The binder covered a largely acidic surface of a DUF2577 domain-containing protein from Bacillaceae. One part was an aspartate-rich loop bearing a phenylalanine and leading into a helix, and the other was a polar turn with its neighboring strands. The binder was a nanobody, and residues are numbered sequentially along each chain, not by an antibody scheme.

Target sequence: MSRLEGNGASRFIQLMQQHGHNKDIDIIVGTITAAPPDIKLRLPGDNFDLDKDDVIVADKVAQELAEGDAVIVLIANNEQQYYIIDKAVTY

Starting nanobody: DVQLQESGGGSVQAGGSLTLSCTASGLSVSSKDMGWYRQAPGKERELIATIRKSGKTEYKDSVQGRFIITRDNTGDNTKSTVTLQMNRLKPEDTAVYYCNTSPNIPGGGTWGQGTRVTVSS

Modelled complex:
Amino acid sequence: MSRLEGNGASRFIQLMQQHGHNKDIDIIVGTITAAPPDIKLRLPGDNFDLDKDDVIVADKVAQELAEGDAVIVLIANNEQQYYIIDKAVTY
Amino acid sequence: DVQLQESGGGSVQAGGSLTLSCTASGLSVSSKDMGWYRQAPGKERELIATIRKSGKTEYKDSVQGRFIITRDNTGDNTKSTVTLQMNRLKPEDTAVYYCNTSPNIPGGGTWGQGTRVTVSS
């Protein structure tokens, strides 16, 4: 079995070379400003709240989200898609 | 990457209208969110309007109802033209206006030279 198919032991290098389809993923902490199902998400900075049309929520966390919660967000920059993967805490 | 060119700025009296244009080109640019920003003298650059890849639009309260963002994705997915129709202009709208492809991502995008708008009372 291989985790990379084709000719590449260097699949990582191949992905870096495909800059038009690359791994431009940011990770950021956002704030829930309205709970599901009409979810709203605020990212840091000068921006508009994201809503249910902008976000995909990990199934296991979807029913645990409340207004005010901090959440870990993955941003797929090329698709401009936002994934809420879990709640966040800082100590 | 994405290349951006703003145009359409100029001088106009309060109450007037201007139409700004942004031509964006690059791989998959037609499927990216686009936004207009402005920077007034002595102030930070602020996001004022977006158009999502879905076509949904959003506006800051200061321009809501006066500014209209629209998009024309002609032909292929490597070009996009985004327009900002500015109506009932006020002296407070005086700024350099910029477009960018990452309106809701902190620190995103590369900035062009912008286009200057001056609204005289």

Initially, binder L47, T50, E58 and K60 surrounded target F48. Binder R52, K56 and K60 formed salt bridges with target D54, D51 and D46, respectively, and all three CDR loops reached target Q80. Every structure here came from a model, and effects on binding were predicted from those structures, not measured. Each candidate was made from, and compared with, the best design so far, called the baseline.

## Candidate 1

Replacing D with E at position 33 and K with R at position 53 gave a poorer predicted binder. Binder D33 in CDR1 had hydrogen-bonded with target Q80, and K53 in CDR2 with the backbone of target E79 and Q80. Both charges were conserved, yet the candidate could not be placed reliably, and neither replacement could be singled out.

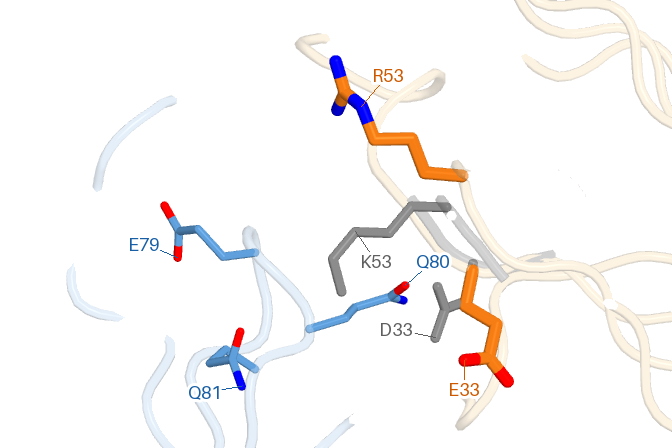
K to R at 53 and D to E at 33 near target E79, Q80 and Q81, with old side chains gray, new ones orange and target residues blue. Dashes in these pictures mark polar contacts in a single prediction; the discussion ignores those that don't recur across predictions.

## Candidate 2

Together, E to S at position 58 and S to N at position 102 were favored by the calculation. Binder S58 in CDR2 still lay against target F48, while N102 in CDR3 had no lasting partner. The nanobody shifted, bringing its framework L47 against target D46 and N47. Shedding a negative charge beside an acidic loop may have helped. Both replacements were kept.

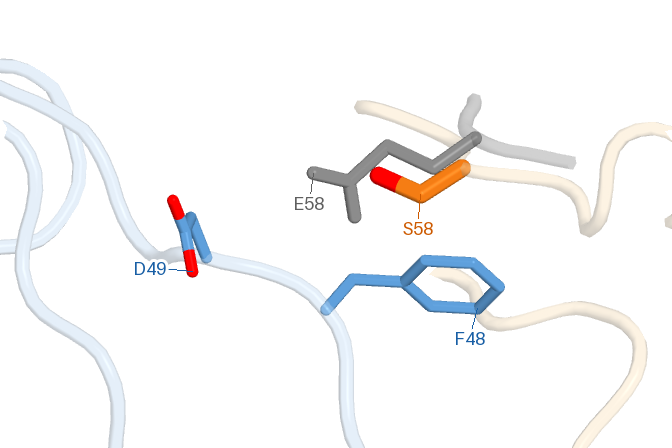
E to S at 58 beside target F48 and D49.

## Candidate 3

I to V at position 105 was predicted to be helpful. In CDR3, isoleucine had touched target I75, whereas valine reached both I75 and I28. The shorter side chain perhaps fitted this hydrophobic patch more comfortably. It joined the baseline, although binder S31 lost a backbone hydrogen bond to target Q80.

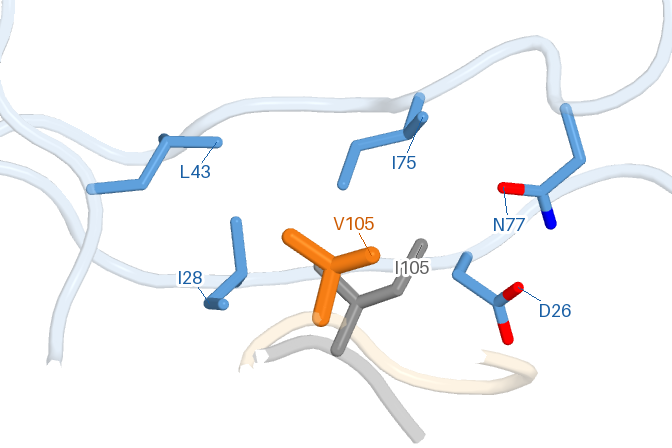
I to V at 105 among target D26, I28, L43, I75 and N77.

## Candidate 4

D to E at position 33, now alone, was strongly disfavored by the calculation. Binder D33 had only grazed target L50, Q80 and Y82, and with glutamate no dependable arrangement emerged. The extra methylene may have pushed the negative charge somewhere unsuitable.

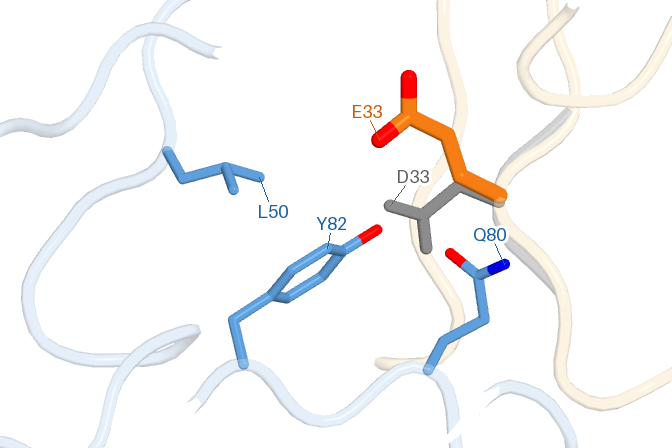
D to E at 33 near target L50, Q80 and Y82.

## Candidate 5

K to I at position 32 with K to D at position 53 made a much poorer predicted binder. Both lysines had rested on target Q80, and binder K53 had bonded to the backbone of target E79. The new complex was uncertain, but trading positive charge for negative plausibly worked against this acidic surface.

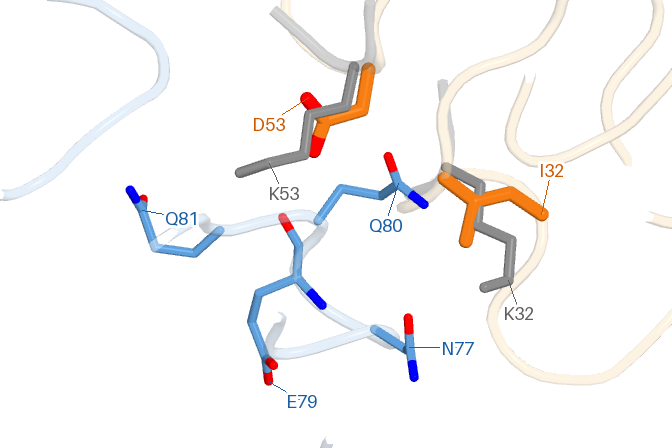
K to D at 53 and K to I at 32 near target N77, E79, Q80 and Q81.

## Candidate 6

D to N at position 33, T to S at position 101 and G to Y at position 108 were, as a set, strongly favored by the calculation. In a shifted pose, binder N33 and S101 each gained a backbone hydrogen bond with target Q80. Binder Y108 in CDR3 lay against target N77, where glycine had offered no side chain. Binder K32 also gained a bond to the backbone of target N78, and binder R52 a salt bridge to target D51, though a few other contacts lapsed. All three replacements entered the baseline and shared the credit.

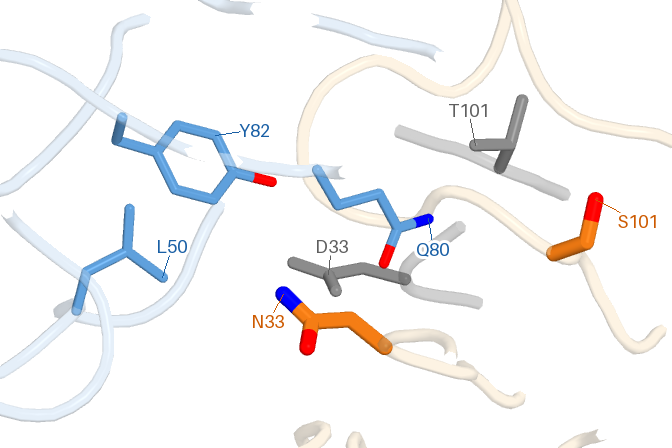
D to N at 33 and T to S at 101 near target L50, Q80 and Y82.

## Candidate 7

Reverting S to E at position 58, S to T at position 101 and N to S at position 102 was predicted to be very harmful. Binder residues 101 and 102 now only brushed target Q80, and binder K53 lost its hold on that turn. Binder E58 still met target F48. Looser engagement around target Q80 probably contributed.

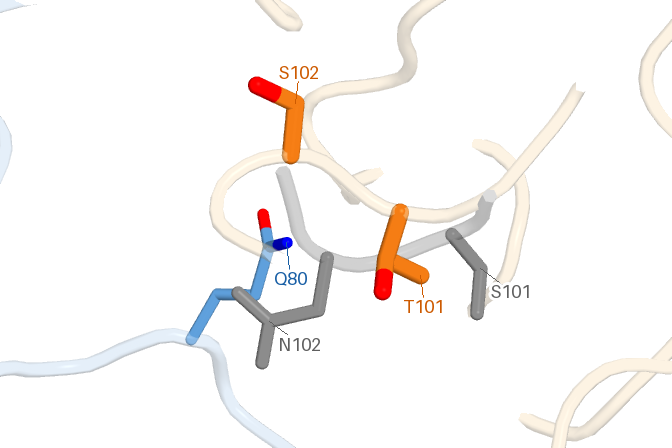
N to S at 102 and S to T at 101 beside target Q80.

## Candidate 8

On its own, S to E at position 58 was disfavored by the calculation. Either side chain contacted target F48, but binder K53 and K56 no longer rested against target Q80 and D51, respectively. A carboxylate near target D49 may have been electrostatically costly.

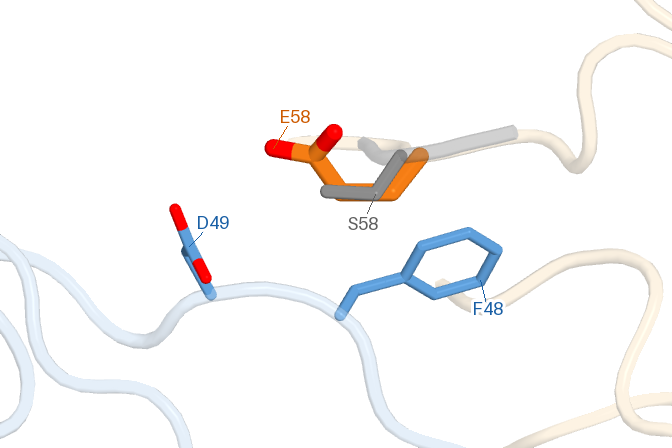
S to E at 58 beside target F48 and D49.

## Candidate 9

S to L at position 101 yielded a far poorer predicted binder. Serine's backbone hydrogen bond with target Q80 disappeared, and leucine found no stable partner. Binder N33 gained hydrogen bonds, but binder R52 lost its salt bridge to target D51. The added bulk may have unsettled the surrounding loops.

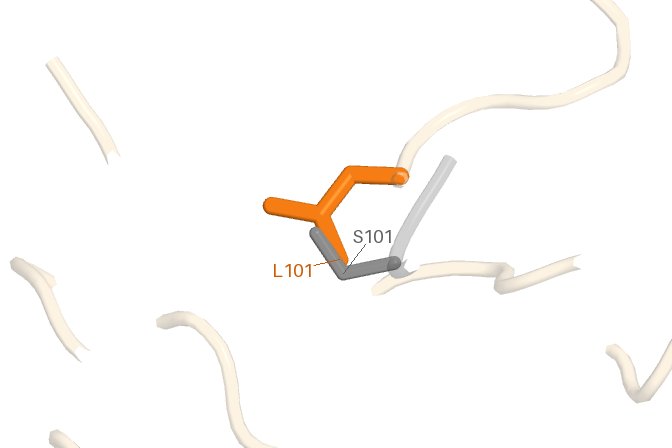
S to L at 101, with no target residue close enough to draw.

## Candidate 10

S to T at position 58, S to Y at position 101 and Y to R at position 108 were heavily disfavored by the calculation. The baseline residues had met target F48, Q80 and N77, respectively. Without a trustworthy model of the new complex, bulk at binder position 101 was only one possible cause.

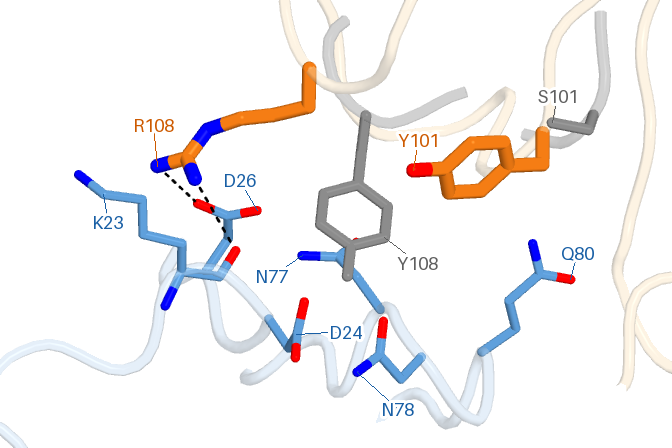
Y to R at 108 and S to Y at 101 with target K23, D24, D26, N77, N78 and Q80.

## Candidate 11

K to L at position 32 was predicted to be very harmful. Leucine preserved this CDR1 contact with target Q80 but lacked an amino group to bond with the backbone of target N78. Binder K53 also let go of target Q80. Lysine's charged tip apparently supplied something that hydrocarbon alone could not.

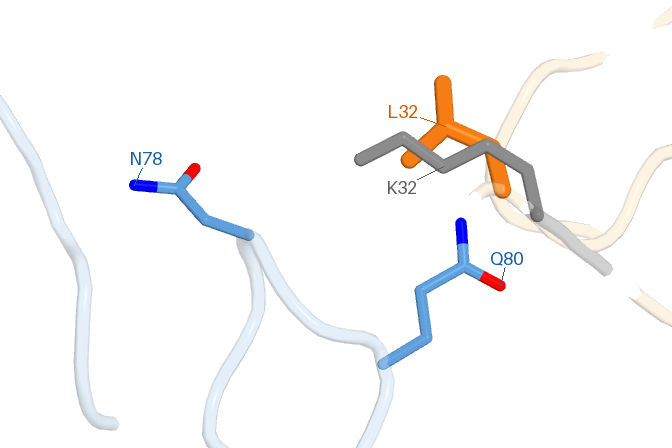
K to L at 32 beside target N78 and Q80.

## Candidate 12

With N to Y at position 33, the nanobody was a poorer predicted binder. Tyrosine retained the backbone bond with target Q80, reached target L50 and hydrogen-bonded to target D54. However, binder K32 changed partners, and binder K53 lost its bonds to the backbone of target E79 and Q80. The new contacts seemingly did not repay those displaced.

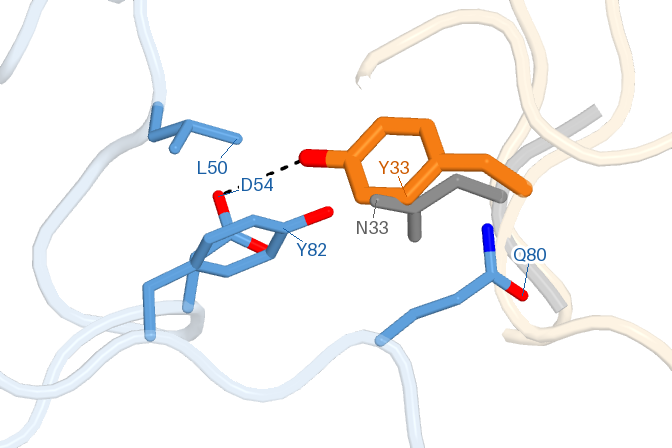
N to Y at 33 among target L50, D54, Q80 and Y82.

## Candidate 13

R to Y at position 52 was strongly disfavored by the calculation. This CDR2 arginine had bridged to both target D51 and D54. A neutral ring cannot form salt bridges, which may explain why no convincing complex was found.

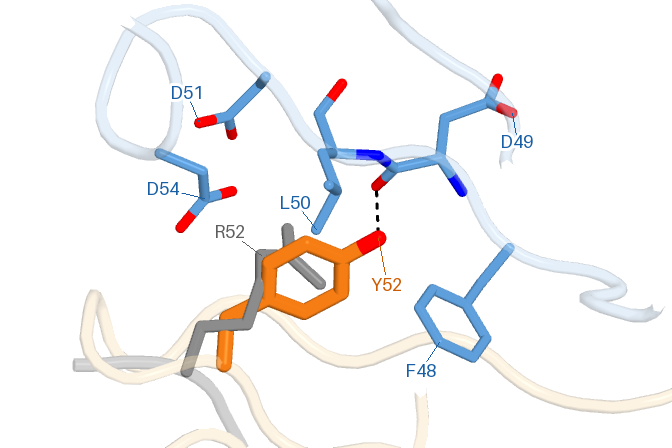
R to Y at 52 near target F48, D49, L50, D51 and D54.

## Candidate 14

Y to R at position 59 was predicted to be harmless but brought no clear gain, so the baseline stood. Both side chains merely skimmed target F48, suggesting that this CDR2 position contributed little to the interface.

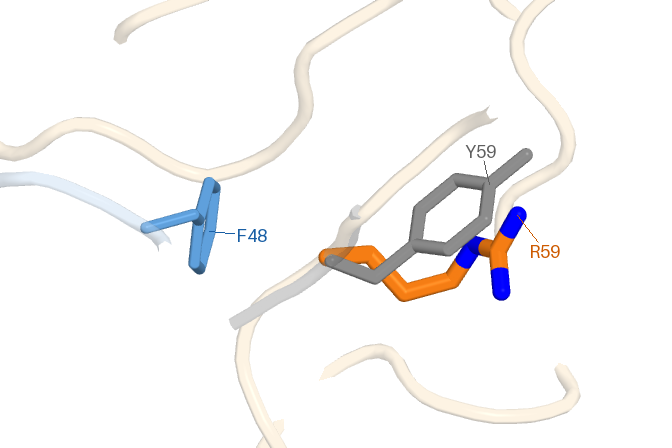
Y to R at 59 beside target F48.

## Candidate 15

Pairing S to K at position 58 with Y to F at position 108 produced a much poorer predicted binder. Binder K58 kept contact with target F48 but approached the like charge of target K40. Binder F108 touched target K23, D24 and N78 as well as N77. Repulsion was a plausible cause, though loss of the tyrosine hydroxyl could not be excluded.

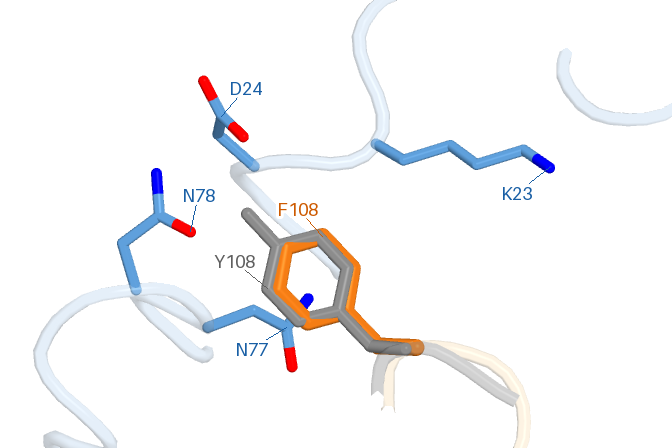
Y to F at 108 among target K23, D24, N77 and N78.

## Candidate 16

N to L at position 102 was predicted to be highly harmful. Asparagine had leaned on target Q80, whereas leucine settled against target F48 and made a backbone bond with Q80. The nanobody moved, and its L47 lost hold of target D46. Attraction between hydrophobic side chains may have drawn it into a less favorable pose.

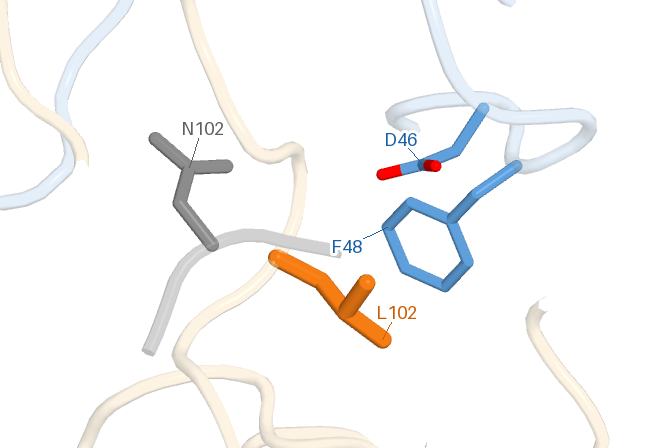
N to L at 102 with target D46 and F48.

## Candidate 17

S to P at position 54, S to K at position 101 and Y to S at position 108 gave a far poorer predicted binder. The old residues had engaged target D53, Q80 and N77, respectively. The candidate's placement was unreliable, so contacts could not separate the effects of a stiffer CDR2, a longer side chain and a missing ring.

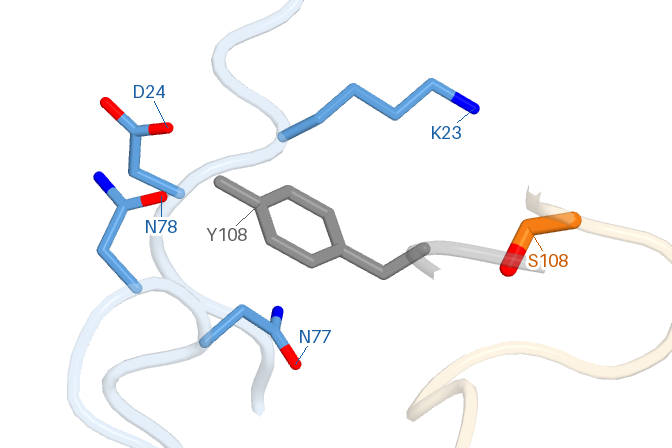
Y to S at 108 near target K23, D24, N77 and N78.

## Candidate 18

S to G at position 58 was disfavored by the calculation. Glycine scarcely reached target F48, where serine had made contact, and binder L47 slipped off target N47. Some side chain therefore seemed useful here, whether for packing or for restraining the backbone.

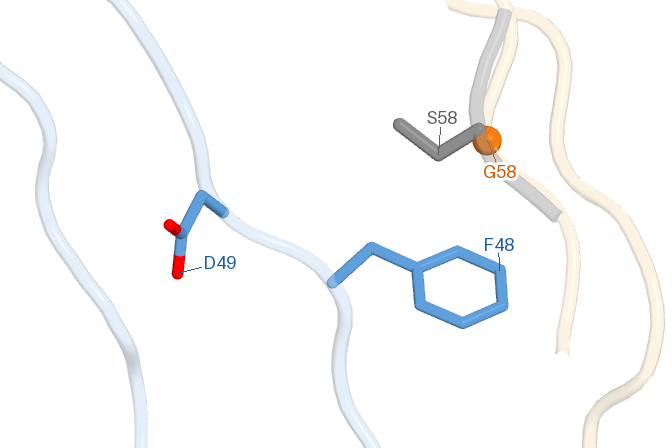
S to G at 58 beside target F48 and D49.

## Candidate 19

The combination of R to E at position 52 and S to P at position 54 was predicted to be very harmful. Binder R52 had paired with target D51 and D54, and binder S54 had touched target D53. No reliable pose emerged. Glutamate would probably repel these aspartates, although proline might also have distorted CDR2.

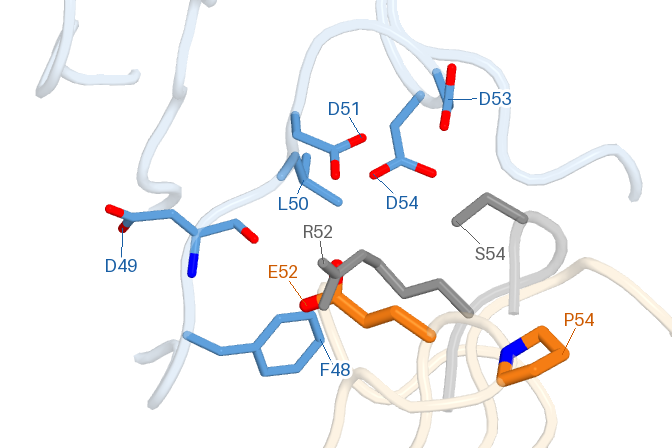
R to E at 52 and S to P at 54 near target residues including D49, D51, D53 and D54.

## The resulting design

Candidate 6 was the best overall and a far better predicted binder than the starting nanobody. It carried D to N at position 33, E to S at 58, T to S at 101, S to N at 102, I to V at 105 and G to Y at 108.

Final sequence: DVQLQESGGGSVQAGGSLTLSCTASGLSVSSKNMGWYRQAPGKERELIATIRKSGKTSYKDSVQGRFIITRDNTGDNTKSTVTLQMNRLKPEDTAVYYCNSNPNVPGYGTWGQGTRVTVSS

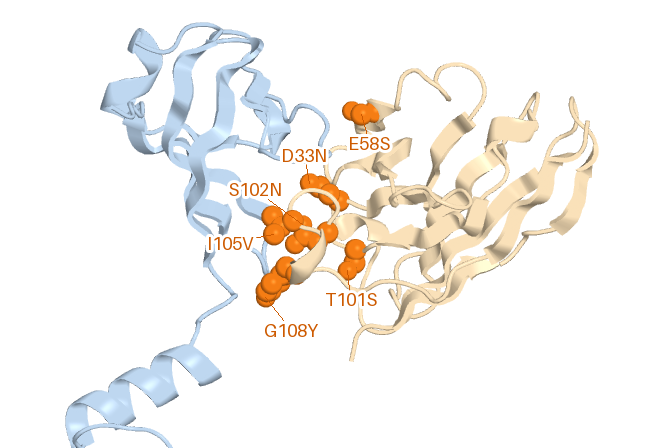
The whole final complex, with the target pale blue, the binder pale orange and side chains that differ from the start as orange spheres.

## What this target wanted

Along the acidic stretch, the predictions favored a binder with positive partners: R52 for target D51 and D54, K56 for target D51 and D53, and K60 for target D46. Of these, only R52 was probed by replacement. Target F48 was cradled by binder L47, T50 and position 58, where small, neutral serine was preferred to glutamate or glycine.

Around target N78 to Q80, the predictions favored hydrogen bonding, with binder lysines at 32 and 53 and compact polar residues at 33, 101 and 102. Valine was preferred to isoleucine at binder position 105. Binder Y108 covered target N77, though its contribution was never isolated.

The changes to avoid, by these predictions, were removing the binder's positive charge at 32 or 52, placing glutamate at 33 or 58, and introducing tyrosine at 33 or leucine at 101 or 102, even where the larger side chain made new contacts.